The target is a PadR family transcriptional regulator from Spiroplasma, or possibly one domain of it. The site considered here joins a helical surface to neighboring strands and loops, and mixes hydrophobic side chains with basic ones.

Target sequence: MDVQLKKGVIELVILKMLNKQDMYGYEINNQINTRLEINKSTVYAILQKLIINNYCEIFIGELSDGPIRKYYRLTEKGKAYLENLEGEWKKFMHKVQDLLKCDY

The binder is a nanobody of 121 residues, numbered sequentially rather than by an antibody scheme.

Starting sequence: QVQLVESGGGLVQPGGSLRLSCAASGIKSGLNTMGWYRQAPGKQRELVARSGVNGNTYYADSVKGRFTISRDNDKSTVYLQMNSLKPEDTAVYYCNIIDILAIDDSDAISWGQGTQVTVSS

Predicted complex (target, then binder):
């Protein structure tokens, strides 16, 4: 499947995951890689775009003597963007379903 | 090989001011965030202020209105202007940089060695 066709859906998925909880990059990548055929560089490119657009923030997670890791959190702007994007996706999918049911 | 060197710490009386500097060298990418963390003895390190990619700033609630972060991109230097200092601000202050383009965390994150700030009568 073409990576460009997947990117719009993957952005929505990442936003939904982060809306549920803050996540480390490796957690996001593992969830997506095991279920979808999306490589690591594509996942991180989407995260970079989200940070540049201020939909997401990057923090440093530090557990006592554990490894230093980047984790990601939605901003309020990011939550608003997710709400709009999910609404547009649902409208599109409804229209596609109607077309697929049409006798031709 | 990013190196960060903090300076400007010291001893100051309550209500005083200090300006911390962090000079960076070996930066691989112009897309980065720089920030200041602090750690008091026996406490966890906490984020104080961050300057983001597009000039967005973040401040911890405990320092809002008193501290100002700024950057001089020509000198690859980030500053923390600390006004109205309180004894609670006593800590080692660490500069950090996050390369947004780096995928591996070990390549993305660099820390300075820290500069001591002591606020005491």
């Amino acid at each position: 499947m073409d990576v460009q066709l997947k990117k719009g859906v993957i952005e929505l998925v990442i936003l939904k995951m982060l809306n549920k909880q803050d996540m480390y990059g490796y957690e996001i990548n593992n969830q997506i890689n095991t279920r979808l055929e999306i490589n690591k560089s594509t996942v991180y490119a989407i995260l970079q775009k989200l940070i540049i657009n201020n939909y997401c923030e990057i923090f440093i997670g530090e557990l006592s003597d554990g490894p230093i890791r980047k984790y990601y959190r939605l901003t309020e702007k990011g939550k608003a963007y997710l709400e709009n994007l999910e609404g547009e996706w649902k409208k599109f999918m409804h229209k596609v379903q109607d077309l697929l049911k049409c006798d031709y | 090989q990013v190196q960060l060197v903090e300076s400007g710490g010291g001893l100051v009386q309550p209500g005083g001011s200090l300006r911390l500097s962090c000079a960076a060298s070996g930066i691989k990418s112009g897309l980065n965030t720089m920030g200041w963390y602090r750690q008091a003895p026996g406490k966890q390190r906490e984020l104080v202020a961050r300057s983001g990619v597009n000039g967005n700033t973040y401040y911890a609630d405990s320092v809002k209105g008193r501290f100002t972060i700024s950057r001089d991109n020509d000198k690859s230097t980030v500053y923390l202007q600390m006004n109205s200092l309180k004894p609670e601000d006593t800590a080692v202050y660490y500069c950090n940089i996050i390369d947004i383009l780096a995928i591996d965390d070990s390549d993305a994150i660099s820390w300075g060695q820290g500069t001591q700030v002591t606020v005491s009568s």

Every structure and effect described here comes from computation, and none has been measured. Each step alters the template, meaning the best design so far. The first template is the starting nanobody, which cannot be placed on the target with confidence.

What L101Y in CDR3 does, in the prediction, is leave binding about as it was. Neither leucine nor the larger aromatic ring yields a reliable pose, and the template stays.

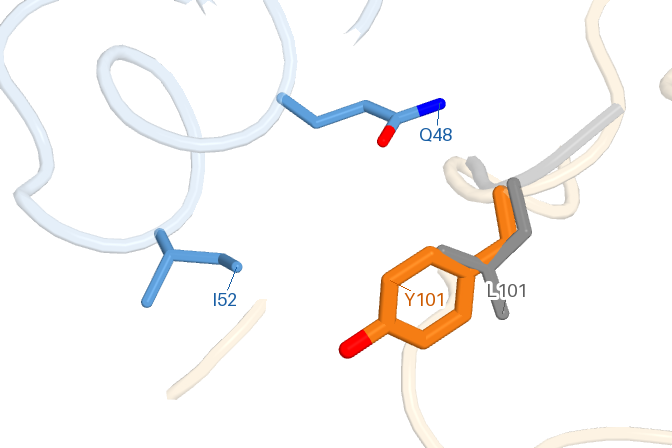
The binder's L101Y near target Q48 and I52, with the old side chain gray, the new one orange and target residues blue. These views use one predicted model apiece and draw its polar contacts as dashes; the text goes by what most predictions agree on, which may be fewer bonds.

Following N54H in CDR2 and I103R in CDR3, the target is expected to be bound about as well as by the template. The binder's position remains uncertain, so no contacts can be assigned, and neither replacement is kept.

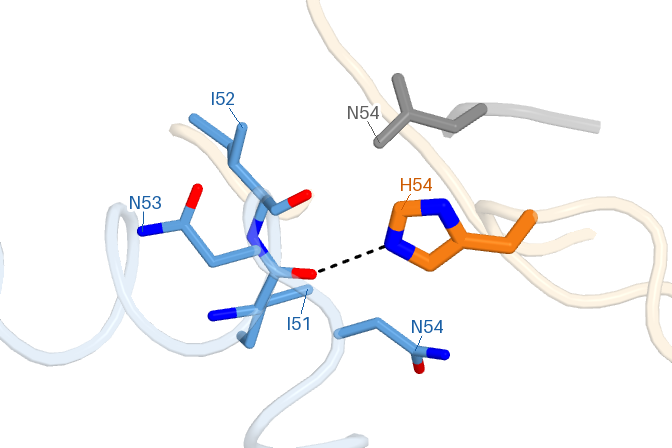
The binder's N54H with target I51, I52, N53 and N54.

With I100Y and I103V, both in CDR3, the modelled complex shows impaired binding. One side chain grows and the other shrinks, but without a dependable pose neither can be blamed. Both are dropped.

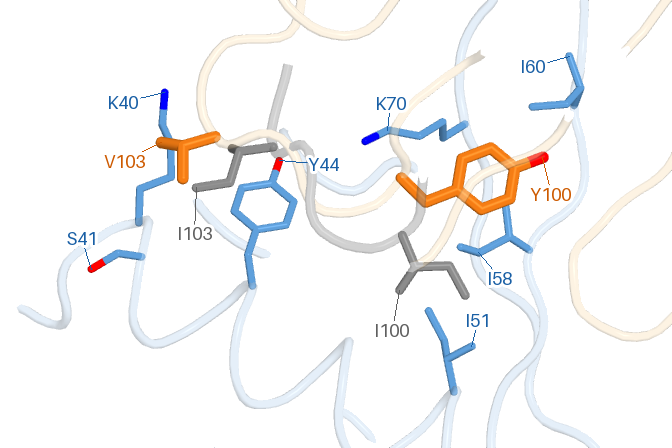
The binder's I100Y and I103V with target K40, Y44, I51, I58, I60 and K70.

Carrying D105Q in CDR3, the binder is predicted to bind less well than the template. The replacement removes a negative charge and lengthens the side chain, though no settled pose shows which matters. Aspartate stays.

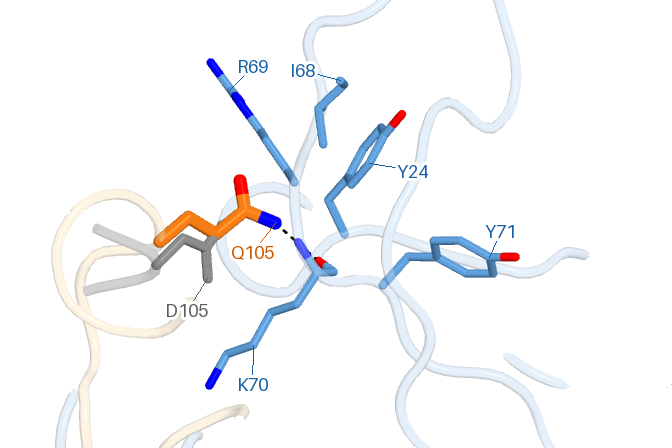
The binder's D105Q with target Y24, I68, R69, K70 and Y71.

The D105E variant is computed to be a weaker binder than the template. Its placement is again unresolved, and it is set aside. Since glutamate keeps the charge and still loses, the shortness of aspartate may matter here.

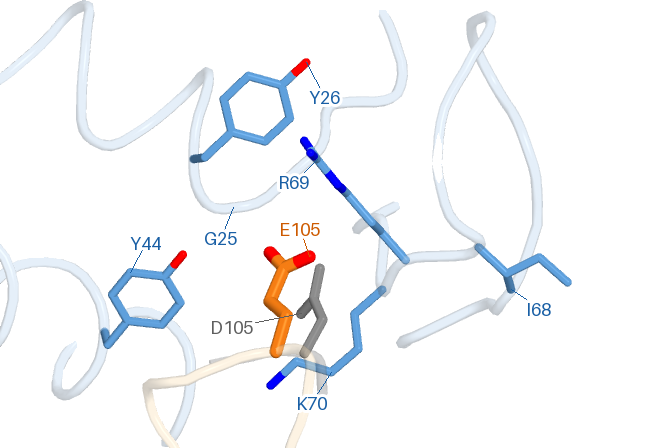
The binder's D105E with target Y26, Y44, I68, R69 and K70.

For A102V in CDR3, the predicted effect on binding is favorable. A credible pose now appears, in which the backbone of binder V102 hydrogen-bonds to target K70. The valine side chain has no evident partner, so the benefit is probably indirect: branching near the backbone may steady the loop in a useful shape. This variant becomes the template.

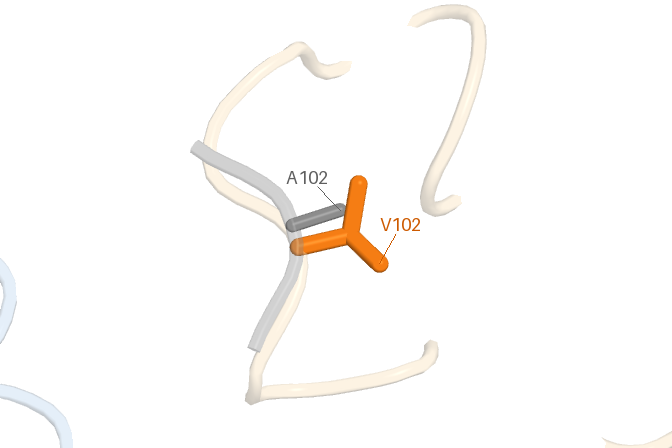
The binder's A102V, with no target residue close enough to be drawn.

Together, N56G in CDR2 and I98E in CDR3 sharply reduce predicted binding. In the template, binder N56 hydrogen-bonds to target N54, and binder I98 lies against target I58, F59, I60 and K70. With both replaced, the pose is no longer trustworthy. A charge in that largely hydrophobic patch is plausibly costly, but the lost hydrogen bond could also contribute. Neither replacement is kept.

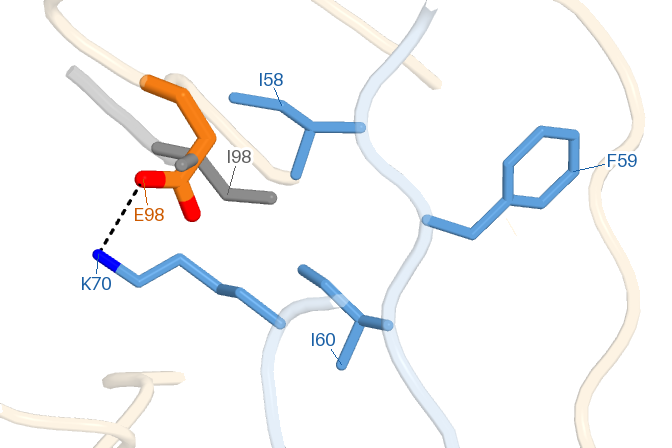
The binder's I98E with target I58, F59, I60 and K70.

Following N56V and I103L, the target is expected to be bound far worse than by the template. Binder I103 had rested on target K40 and Y44 while its backbone bonded to K70, and the variant has no well-defined pose. Valine cannot make the side-chain hydrogen bond of binder N56, and leucine branches differently from isoleucine. Either could be responsible, and both are discarded.

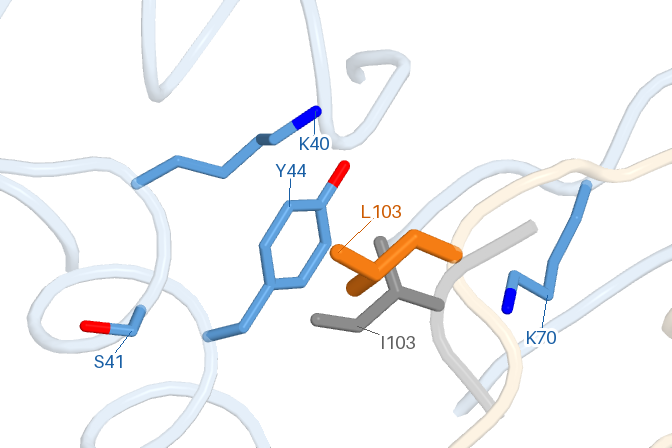
The binder's I103L with target K40, S41, Y44 and K70.

With N54H and Y58H, both in CDR2, the complex shows improved binding in the model. At binder position 54, asparagine hydrogen-bonded to the backbone of target I52. Histidine reaches the backbones of both I51 and I52 and also leans on target N54. Binder position 58 gives up its contact with target F59 and only grazes R73.

The surroundings shift too. Binder framework residues Y37 and R45 meet target L63, while Y37 loses a hydrogen bond to the backbone of target I60 and binder L47 leaves target F59. Binder R50 comes near the like charge of target R73. This step cannot apportion the credit, and both histidines enter the template.

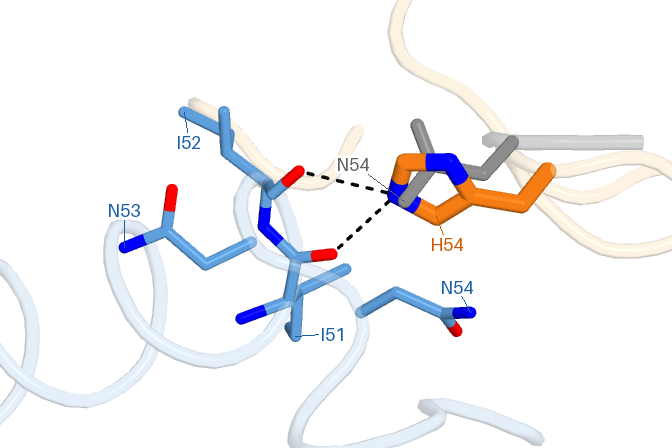
The binder's N54H with target I51, I52, N53 and N54.

Carrying T33I in CDR1, the binder is impaired in predicted binding. Threonine only brushed target I58, whereas isoleucine sits against it. However, binder Y37 and R45 lose target L63, even as binder R50 moves away from target R73. The larger side chain may buy its local contact by displacing the framework. Threonine is retained.

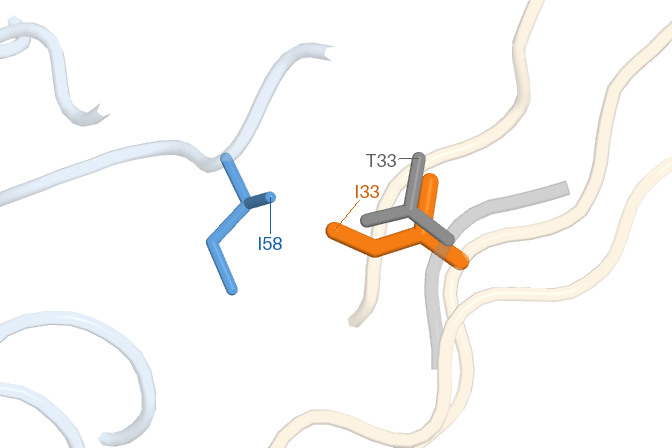
The binder's T33I beside target I58.

The I98M variant is modelled as a far weaker binder than the template. Methionine still touches target I58, I60 and K70 but misses F59. Binder I103 also loses its backbone bond to target K70, and binder A108 and I109 lose contact with that lysine. The branched isoleucine seems to brace CDR3 in a way that a flexible, unbranched chain cannot, so it stays.

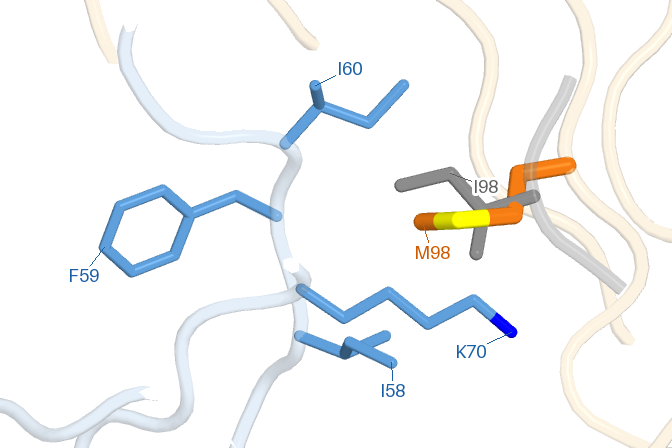
The binder's I98M with target I58, F59, I60 and K70.

For K28T with T33V, both in CDR1, the computed verdict is favorable. Binder position 28 has no lasting target contact before or after. Valine settles against target I58, and binder D105 moves its salt bridge from target K70 to R69. Being about the size of threonine, valine may supply hydrophobic contact without the bulk of isoleucine, although K28T could share the credit. Both are carried forward.

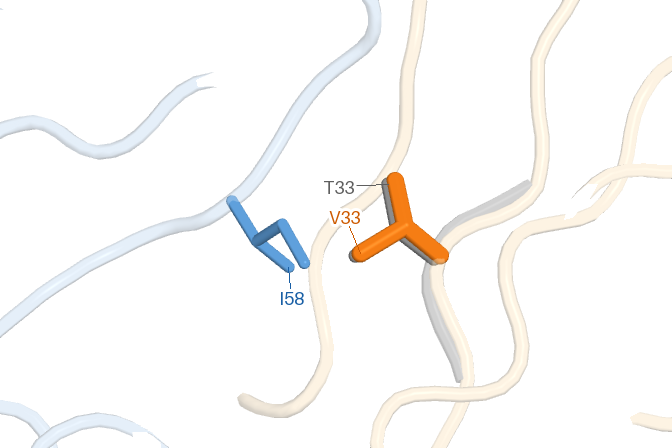
The binder's T33V beside target I58.

What the reversion H54N does is greatly reduce predicted binding. Binder N54 keeps only the bond to the backbone of target I52. Binder V53 loses target I51, binder I109 loses target R69, and the salt bridge of binder D105 returns to target K70. New links from binder R50 to target E57 and from binder N56 to target N54 do not compensate. This isolates the histidine, which stays. It appears to anchor CDR2 at the helix end, though its earlier pairing with I103R shows that it is not sufficient in every setting.

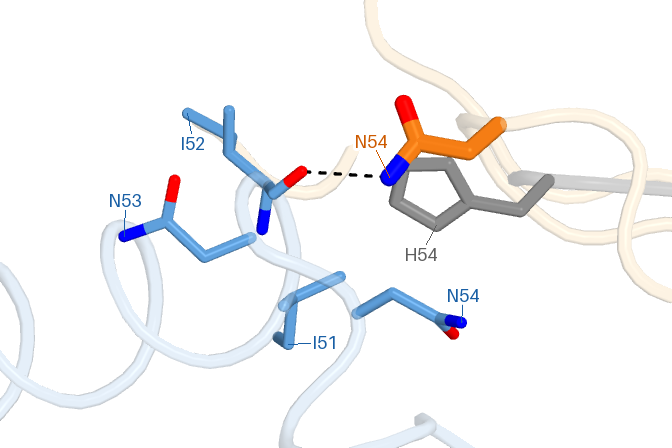
The binder's H54N with target I51, I52, N53 and N54.

Following D107E in CDR3, the target is predicted to be bound better than by the template. Neither acid makes a persistent contact with the target, so the contacts do not explain the gain. The variant becomes the template.

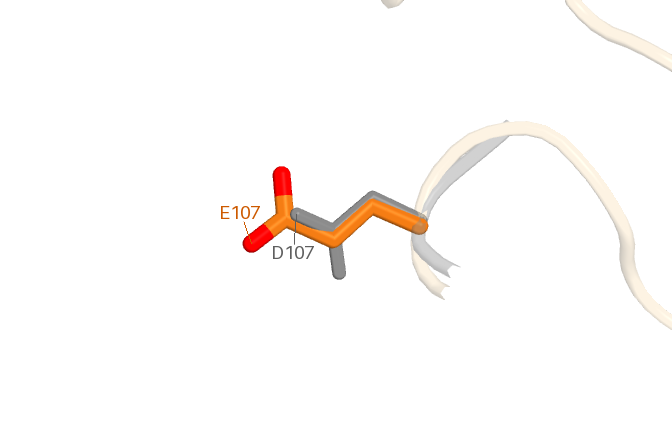
The binder's D107E, with no target residue near enough to be shown.

With H54N and D105E, the modelled complex shows severely impaired binding. The template has the histidine bonds to target I51 and I52, while binder D105 lies along target R69 and K70, forming a salt bridge with the first and a hydrogen bond to the backbone of the second. The variant cannot be positioned reliably. Each replacement has already lost alone in an earlier template, and neither is kept.

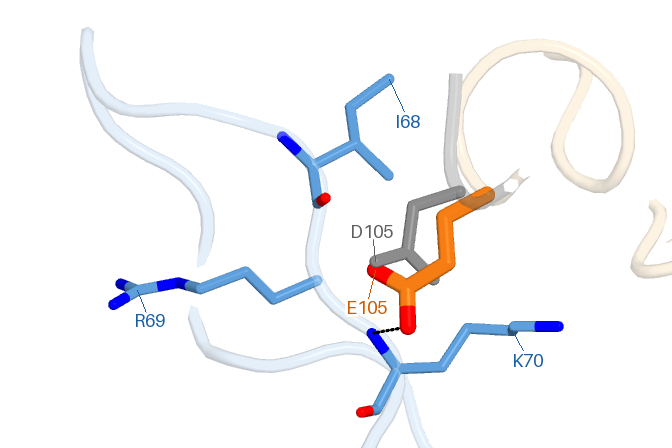
The binder's D105E with target I68, R69 and K70.

Carrying V102E and I103P, the binder is expected to be weaker than the template. Binder E102 preserves the backbone bond to target K70. Binder P103 still touches target Y44 but loses K40 and its own bond to K70, as might be expected of a residue without an amide hydrogen. Binder V33 regains target I58, a contact that had lapsed, but binder Y37 leaves target I60 and binder I109 leaves target R69. The two replacements cannot be judged separately, and both are dropped.

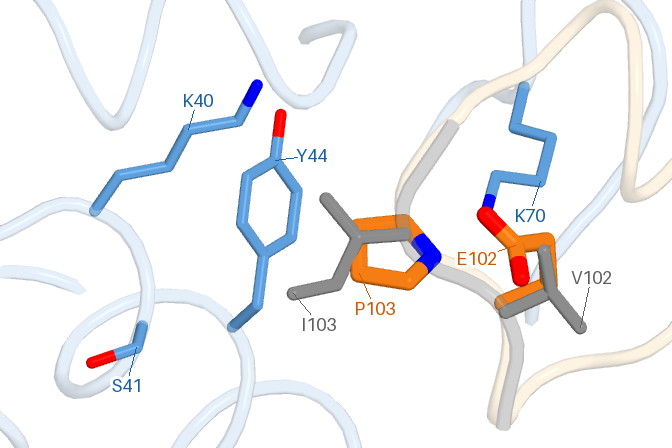
The binder's V102E and I103P with target K40, S41, Y44 and K70.

The best design overall carries K28T, T33V, N54H, Y58H, A102V and D107E. Its predicted binding is far better than that of the start, and its interface is modelled with moderate confidence.

Final sequence: QVQLVESGGGLVQPGGSLRLSCAASGITSGLNVMGWYRQAPGKQRELVARSGVHGNTHYADSVKGRFTISRDNDKSTVYLQMNSLKPEDTAVYYCNIIDILVIDDSEAISWGQGTQVTVSS

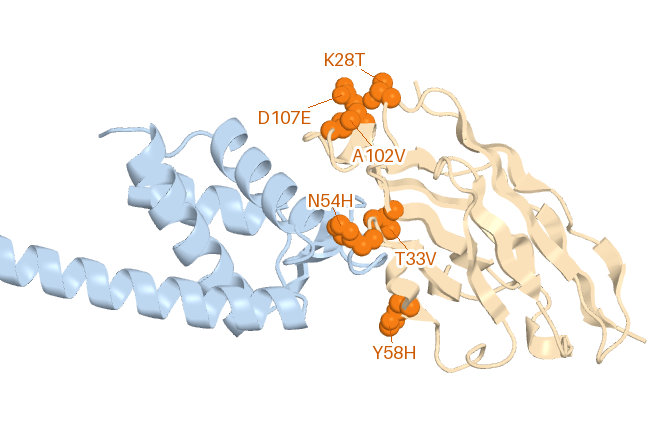
The final complex, with the target pale blue, the binder pale orange and side chains that differ from the start as orange spheres.

The predictions favor a binder whose CDR3 fits closely around target K70. Binder V102 and I103 offer backbone hydrogen bonds to that lysine, with valine preferred to alanine at 102, and the short acid D105 pairs with target R69. The hydrophobic strand surface is best met by the branched binder I98, which covers target F59 and I60. Binder I109 and W111 extend the cover to target I68, and binder Y37 and R45 reach target L63. On the helical side, the models favor histidine at binder position 54 for bonding to the backbones of target I51 and I52, flanked by the nonpolar binder residues L31, V53 and I100.

The same predictions argue against methionine at binder position 98, asparagine at 54, a longer side chain at 105 and isoleucine at 33, where the smaller valine is accommodated. They also suggest keeping binder N56 and I103, although these are only ever replaced in pairs of changes, none of which improves predicted binding.